# Designing a minibinder against phage minor structural protein GP20

Target, bacterial phage minor structural protein GP20: MSAIIINEYQELLLKKNEIEKTLPSLPEGYISTKTIKEKQYYYIQNRVNGKIVSKYLKENEVDTIKEQVELCQKYKAELPKIEARLKQLEQAAKLIDKNIARHLTLLKLSCGMDSLNDVQKERSASFANALNAIEGVYASETTERNIAKWKVGDESFISIFQSTLNMYGFTAEV

Starting binder: MRREEEEEFEQDLAYLANSFFSLFRVRGEDSDDEDDEERDEEEDEAAREIYEIVEEIAREYRRRRRR

This is the structural model for those sequences.
């Protein structure tokens, strides 16, 4: 039961992350057609700051752009459904078991850490190091090595968090 | 023995909690779109929870060792 909730939540987080990474590269708007002297011309139209912007599409681009516009619309429709389901799972976890709810929170934050690009990961590590220095916090050599693995993408952040718990014999209970 | 290991565990946990917290610093600096304010509030809530989660884990660890 708890594994089913955790697994669905994690799968939805990964899908949400993929959608959010892909959407900015997809063309927004819709395909419109104008017929001039019986020849069809294709445009992509989008609303930007309350104004409609139209861009002509070359004939060799039309099929590709059409697929990308359809994917964009699909993802925009899916994203709020995924977010609503994530909230439902969070609420259900709180009612069932506090330990499940804690696990979902850790998964959400870890997915956010894993979604950072290399530059963002270096800035995150630099900021964390500054905060640790102010608070007099230092990590074991093993934990520092695990952070390095996360920075290069060899380990997910949730994996290194769980490894730290396991290193001290603490098994997360659900 | 037990005290040194406990302090090491809590240090590693605090280190990781501060790493989670840094996520919001990086996202705040790269904030580009004001449309996601509701999502930002939910992440801020999760960030506040991380220190509570880490403290709870540390308490559970100490409790298990006491016997």
């Amino acid at each position: 039961m708890s594994a089913i909730i955790i697994n669905e939540y994690q799968e939805l987080l990964l899908k949400k992350n993929e959608i959010e990474k892909t959407l900015p590269s997809l063309p927004e708007g819709y395909i419109s057609t104008k017929t001039i002297k019986e020849k069809q011309y294709y445009y992509i139209q989008n609303r930007v700051n309350g104004k409609i912007v139209s861009k002509y599409l070359k004939e060799n681009e039309v099929d590709t752009i059409k697929e990308q516009v359809e994917l964009c619309q699909k993802y925009k429709a899916e994203l709020p459904k995924i977010e609503a389901r994530l909230k439902q799972l969070e609420q259900a976890a709180k009612l069932i078991d506090k330990n499940i709810a804690r696990h979902l929170t850790l998964l959400k934050l870890s997915c956010g850490m894993d979604s950072l690009n290399d530059v963002q990961k270096e800035r995150s590590a630099s900021f964390a190091n500054a905060l640790n220095a102010i608070e007099g916090v230092y990590a074991s050599e093993t934990t520092e090595r695990n952070i390095a693995k996360w920075k290069v993408g060899d380990e997910s952040f949730i994996s290194i968090f769980q490894s730290t718990l396991n290193m001290y014999g603490f098994t997360a209970e659900v | 023995m037990r005290r040194e290991e406990e302090e090491e565990f809590e240090q590693d946990l605090a280190y990781l909690a501060n790493s989670f917290f840094s996520l919001f610093r990086v996202r705040g600096e790269d904030s580009d779109d004001e449309d996601d304010e509701e999502r930002d509030e939910e992440e801020d809530e999760a960030a506040r929870e991380i220190y509570e989660i880490v403290e709870e884990i540390a308490r559970e660890y100490r409790r298990r060792r006491r016997r």

All structures and binding outcomes described here were computed, not measured.

## Helix 1 and the target loop around S140

The first candidate carried D12->E in binder helix 1, an edit that left predicted binding essentially unchanged. D12 had hydrogen-bonded to target S140, T143 and Y168. Glutamate, one methylene longer, kept the bonds to S140 and T143 and still lay against Y168, though without bonding to it. Either acid apparently suited this cluster of hydroxyl groups, and the starting design remained the baseline.

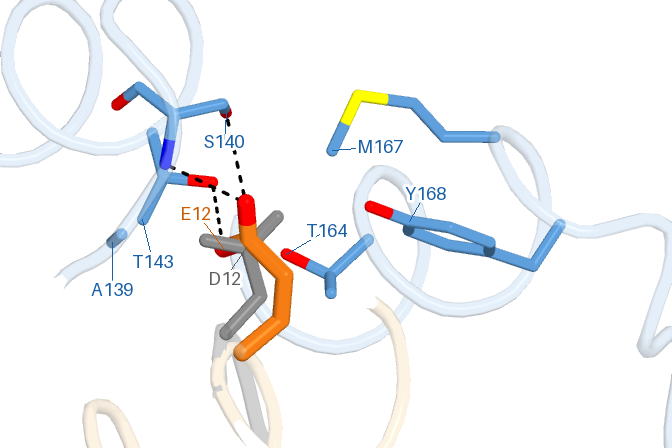
D12->E beside target S140, T143 and Y168, with the old side chain gray, the new one orange and target residues blue. Here and below, any dashes link polar atoms that lie close in one sampled model; the text goes by what most predictions agree on, which may be fewer bonds.

With E8->Q, D12->M, V26->I and E49->N together, predicted binding weakened. Binder Q8 still rested on target Y168, and I26 kept the neighbors of V26. Methionine at position 12, however, had no carboxylate to accept hydrogen bonds, and the whole network there disappeared. In helix 2, the shorter N49 lost the bond to target T105. These polar losses were a reasonable explanation, although no edit could be blamed individually.

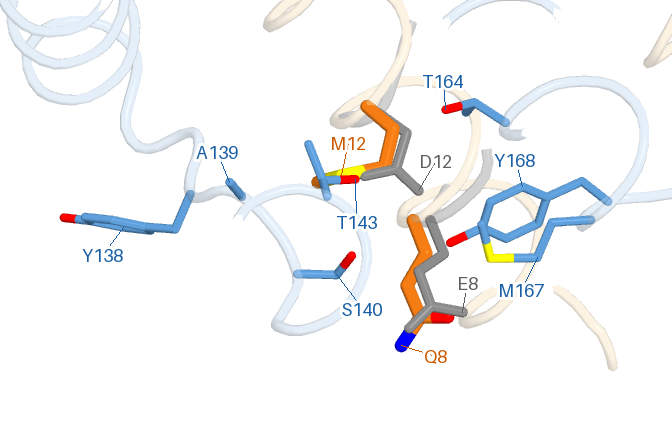
D12->M and E8->Q near target S140, T143 and Y168.

After Y15->F, the modelled interface was plausibly as stable as before. Removing the hydroxyl cost the binder a hydrogen bond to target N129, but the ring stayed against N132, V137 and A139 and also reached I147. The hydroxyl therefore seemed dispensable. The baseline kept its tyrosine.

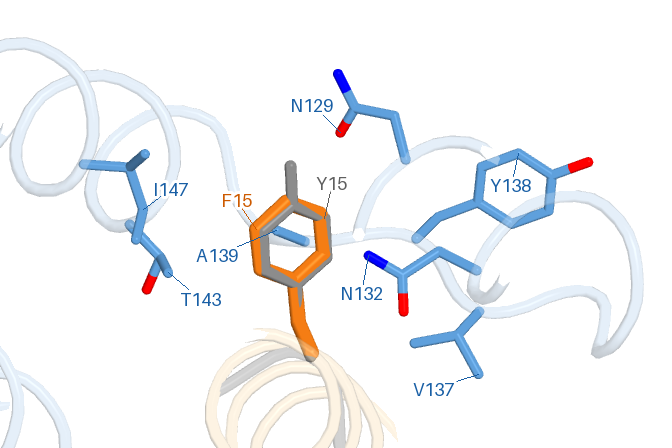
Y15->F among target N129, N132, V137, A139 and I147.

## The margins and the face of helix 1

The edit Y51->H, in helix 2, was predicted to be neutral for affinity. Binder Y51 had only grazed target L131, and the smaller histidine made no lasting contact, so there was probably little to lose. The edit was not retained.

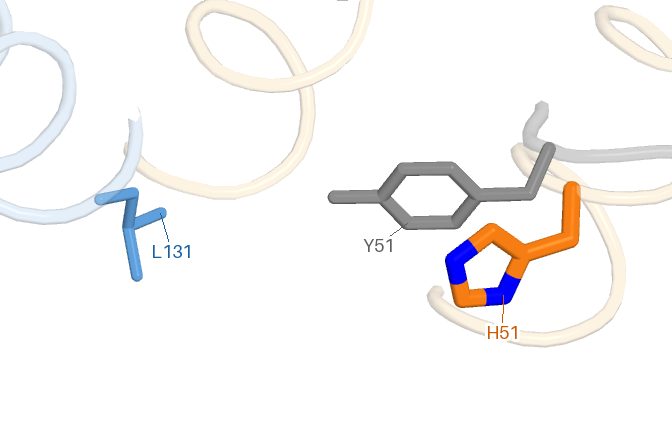
Y51->H near target L131.

The pair R27->Q and A46->S likewise seemed not to matter for computed binding. Binder R27 had brushed target G112 and S115, and A46 had brushed L109. Neither replacement engaged the target steadily. A salt bridge between binder R64 and target E173 vanished here, as it had with D12->E and Y51->H, which suggested that it contributed little.

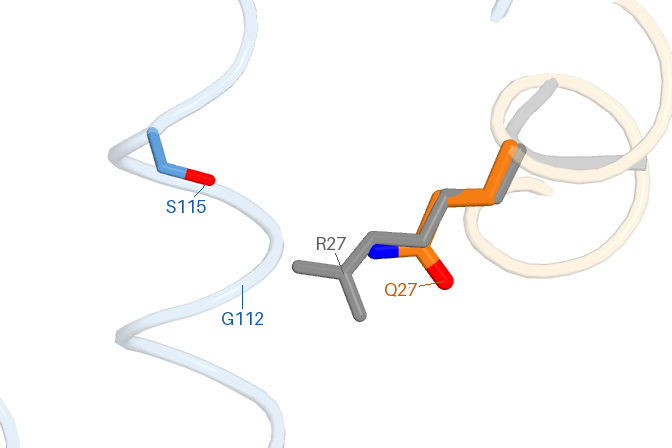
R27->Q near target G112 and S115.

A candidate combining Q11->F, Y15->M, R25->W and I53->L performed on par with the baseline in the predictions. Binder F11 exchanged a hydrogen bond to the target Y138 backbone for contact with that residue, while M15 retained only A139 among the tyrosine's partners. W25 stayed against target F127 and added R123. L53 left target R102, T105 and L106 and met V174 instead. Gains and losses may have cancelled, and none of these edits was carried forward.

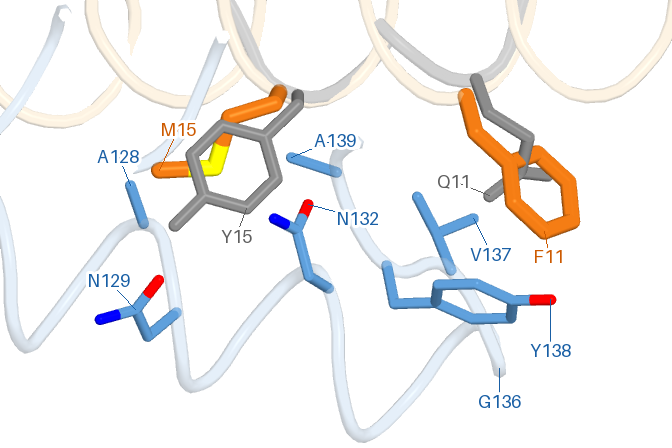
Y15->M and Q11->F near target V137, Y138 and A139.

## Helix 2 and its surroundings

The next candidate joined L13->R with E60->L, and this pairing impaired predicted binding. Binder L13, in helix 1, had lain against target F161, whereas arginine found no steady partner. In helix 2, E60 had formed a salt bridge with target R102 and rested on F170; leucine did neither and only skimmed V174. Both a hydrophobic contact and a charge pair were thus removed, and either might have caused the decline.

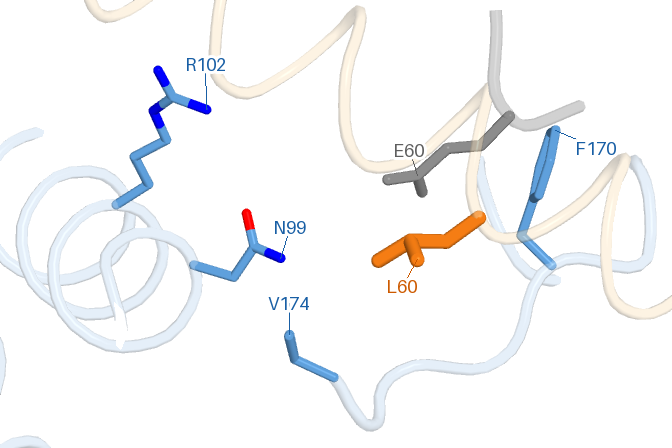
E60->L near target R102, F170 and V174.

With E5->D and I50->D, predicted binding weakened sharply. The shortened binder D5 nearly lost touch with target Y168. At position 50, isoleucine had provided a nonpolar partner for target L109. Aspartate remained against L109, touched T105 and gained a salt bridge to K108, while binder E49 lost its bond to T105. A carboxylate gives up favorable hydration when pressed against a leucine, and that cost may have outweighed the new bridge. The share due to each edit remained unknown.

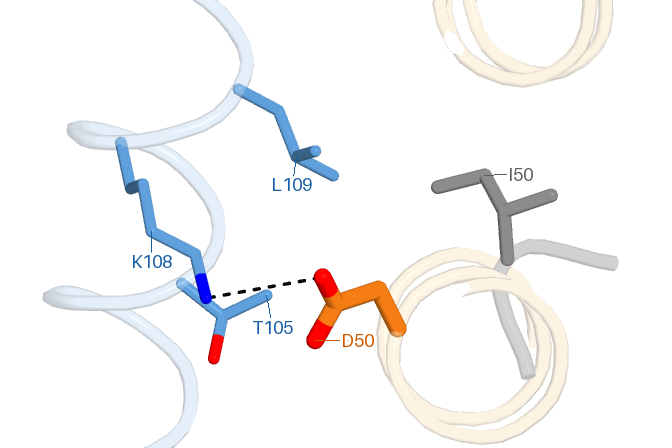
I50->D beside target T105, K108 and L109, with the old binder laid onto the new pose.

After the charge reversals E56->K and E60->K, the modelled interface was plausibly less stable. Binder K56 hydrogen-bonded to target N99 but brought a positive charge close to R102. K60 preserved contact with target F170 but could not replace the salt bridge to R102. Both candidates that removed E60 had now fared worse, consistent with a preference for acid opposite R102, although neither changed E60 alone. The starting design was still the baseline.

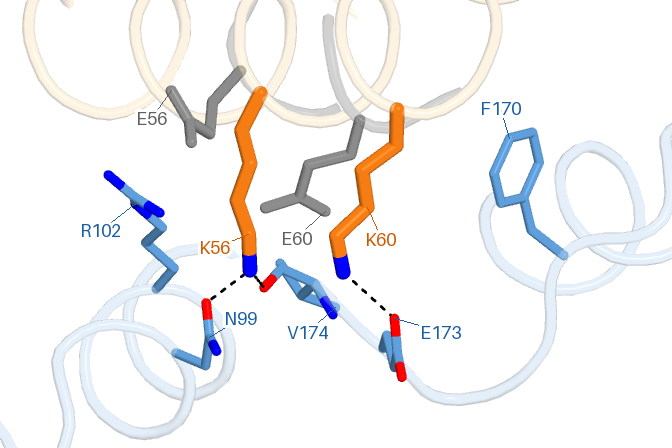
E56->K and E60->K near target N99, R102 and F170.

## Contacts around target F127, L109 and Y168

The single edit R25->V was predicted to enhance affinity. Binder position 25, in helix 1, lay against target F127 both before and after, and no new contact accounted for the gain. A compact nonpolar side chain may simply have suited the ring better than a long, flexible, charged one. The earlier tryptophan had come with other edits and so offered no clean comparison. The V25 candidate became the baseline.

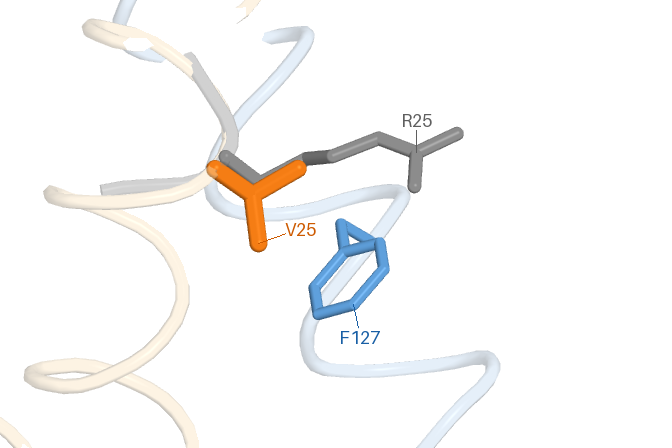
R25->V against target F127.

On this background, L23->I, F24->Y, A46->G and I53->V together seemed to hurt computed binding. Binder I23 kept target G112, M113 and L116 as neighbors, and V53 kept R102, T105 and L106. Y24, however, only grazed target L109, which phenylalanine had contacted fully. G46 remained marginal, though glycine tends to destabilize a helix. Looser packing around L109 or a less stable helix 2 could have been responsible, and the set was dropped.

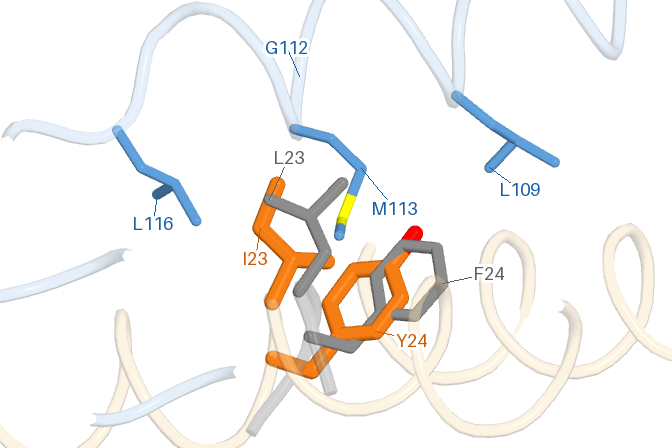
L23->I and F24->Y near target L109, G112, M113 and L116.

The candidate with E8->A and R64->Q performed better than the baseline in the predictions. Binder A8 still touched target Y168 and now hydrogen-bonded to it through the binder backbone. Q64, in helix 2, gave up the arginine's contact with target F170 but kept its bond to the T171 backbone. Binder Y61 also gained a bond to the Y168 backbone. Shorter side chains may have let both helices settle more closely around this part of the target. The edits were not tested separately, and both joined V25 in the new baseline.

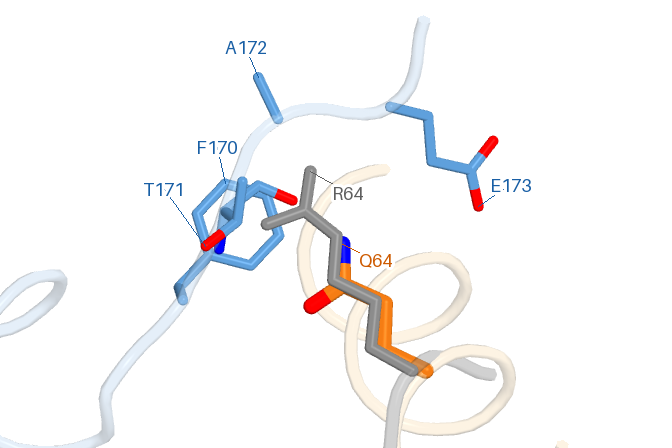
R64->Q near target F170, T171 and E173.

## Helix 1 opposite target M113 and F157

The edit F20->Y altered a well-surrounded side chain but did not move predicted binding. Binder F20 occupied a largely hydrophobic pocket formed by target L106, L109, S110, M113, F157 and F161. Tyrosine kept all these neighbors and added a hydrogen bond to S110. That bond may only have repaid the cost of removing the hydroxyl from water. The baseline stayed as it was.

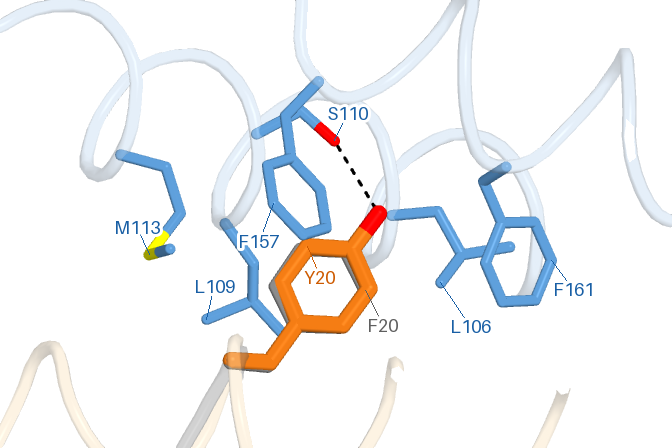
F20->Y among target L106, L109, S110, M113, F157 and F161.

With L23->Y, predicted binding held steady. The ring met the same target residues as leucine, namely G112, M113 and L116, so the site evidently had room for a larger group. Next door, binder S22 lost its hydrogen bonds to target S124 and bonded to the A128 backbone instead. This edit was also set aside.

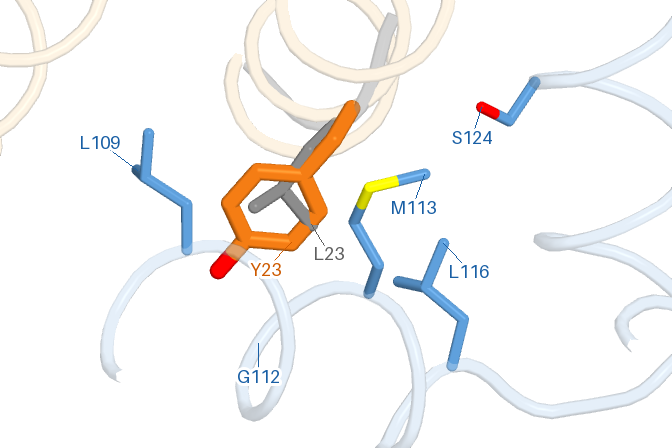
L23->Y near target G112, M113, L116 and S124.

After F20->Y, S22->G, L23->Y and G28->A were made together, the modelled interface was plausibly more stable. Binder Y20 again bonded to target S110. G22 lost the serine's bonds to target S124, but the backbone of binder Y23 now bonded to that residue. A28, like the glycine before it, made no steady target contact.

Since neither tyrosine had helped alone, the gain presumably involved the other edits or the combination. Removing the serine side chain may have eased the approach to target S124, while alanine may have steadied helix 1. All four edits entered the baseline.

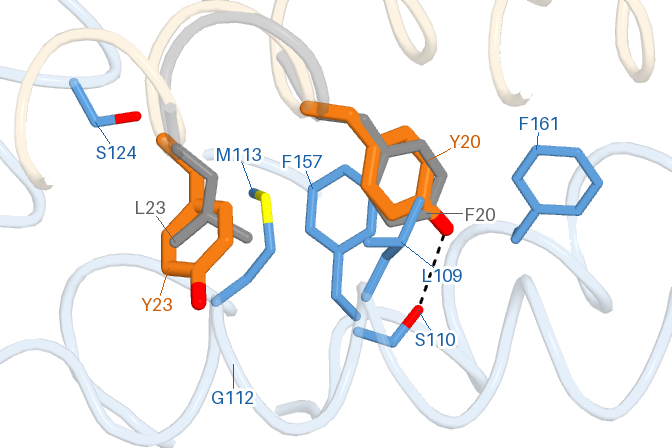
F20->Y and L23->Y near target S110, M113, S124, F157 and F161.

The pair S19->H and R65->L was predicted to be neutral for affinity. Binder S19 had touched only target F157, whereas histidine also reached A125, A128 and I147. Binder Y15 meanwhile lost its contact with I147, so the new packing may partly have replaced the old. L65 gave up the arginine's faint contact with target Y168. Neither edit was kept.

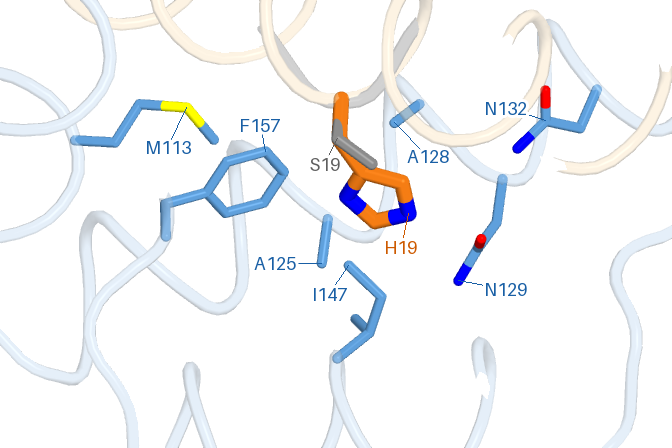
S19->H among target A125, A128, I147 and F157.

Pairing S19->H with F21->Y also seemed not to matter for computed binding. Histidine made the same contacts as in the previous candidate, and binder Y15 again lost target I147. Y21 stayed against target F127 but no longer met L131. In neither pairing did the wider reach of H19 bring a predicted gain, and the baseline was unchanged.

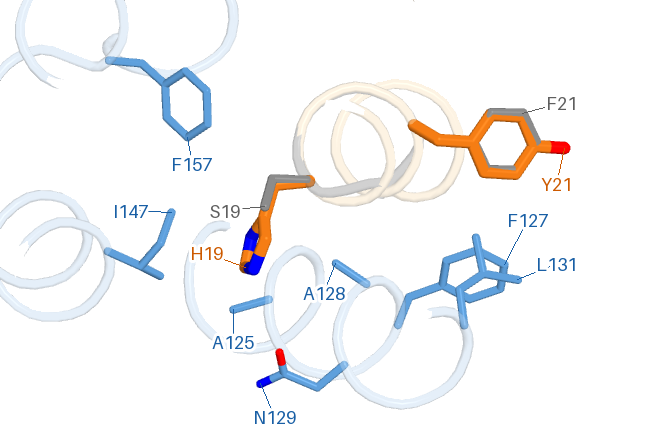
S19->H and F21->Y near target F127, A128, L131, I147 and F157.

## What the target wants from a binder

The best design carried E8->A, F20->Y, S22->G, L23->Y, R25->V, G28->A and R64->Q. It was predicted to bind far better than the starting design, and its interface was modelled with confidence.

Final binder: MRREEEEAFEQDLAYLANSYFGYFVVRAEDSDDEDDEERDEEEDEAAREIYEIVEEIAREYRRQRRR

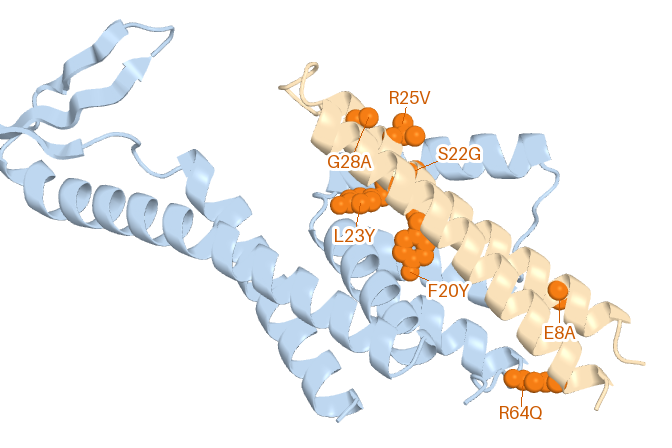
The whole final complex, with the target pale blue, the binder pale orange and side chains that differ from the start as orange spheres.

The predictions favored a largely hydrophobic face on helix 1. An aromatic ring at binder position 20 filled the pocket between target L106, M113, F157 and F161, and position 23 accepted leucine or tyrosine beside M113 and L116. Binder F21 and V25 covered target F127, with valine the only edit to improve predicted binding by itself. Binder F24 and I50 met target L109, while F9, L16, I57 and Y61 covered the patch formed by F161, L165, Y168 and F170.

Around this core, the predictions favored an acid at binder position 12 for target S140 and T143, a ring at position 15 near V137, and acids at 56 and 60 opposite K98 and R102. The best design also had small residues at 8 and 22 and glutamine at 64, although these were only tested in combinations.

The features to avoid, all inferred from candidates with several edits, were charge at the nonpolar binder positions 13 and 50, lysine facing target R102, loss of the polar bonds at position 12, and looser packing against target L109. Extra contacts alone did not ensure better predicted binding.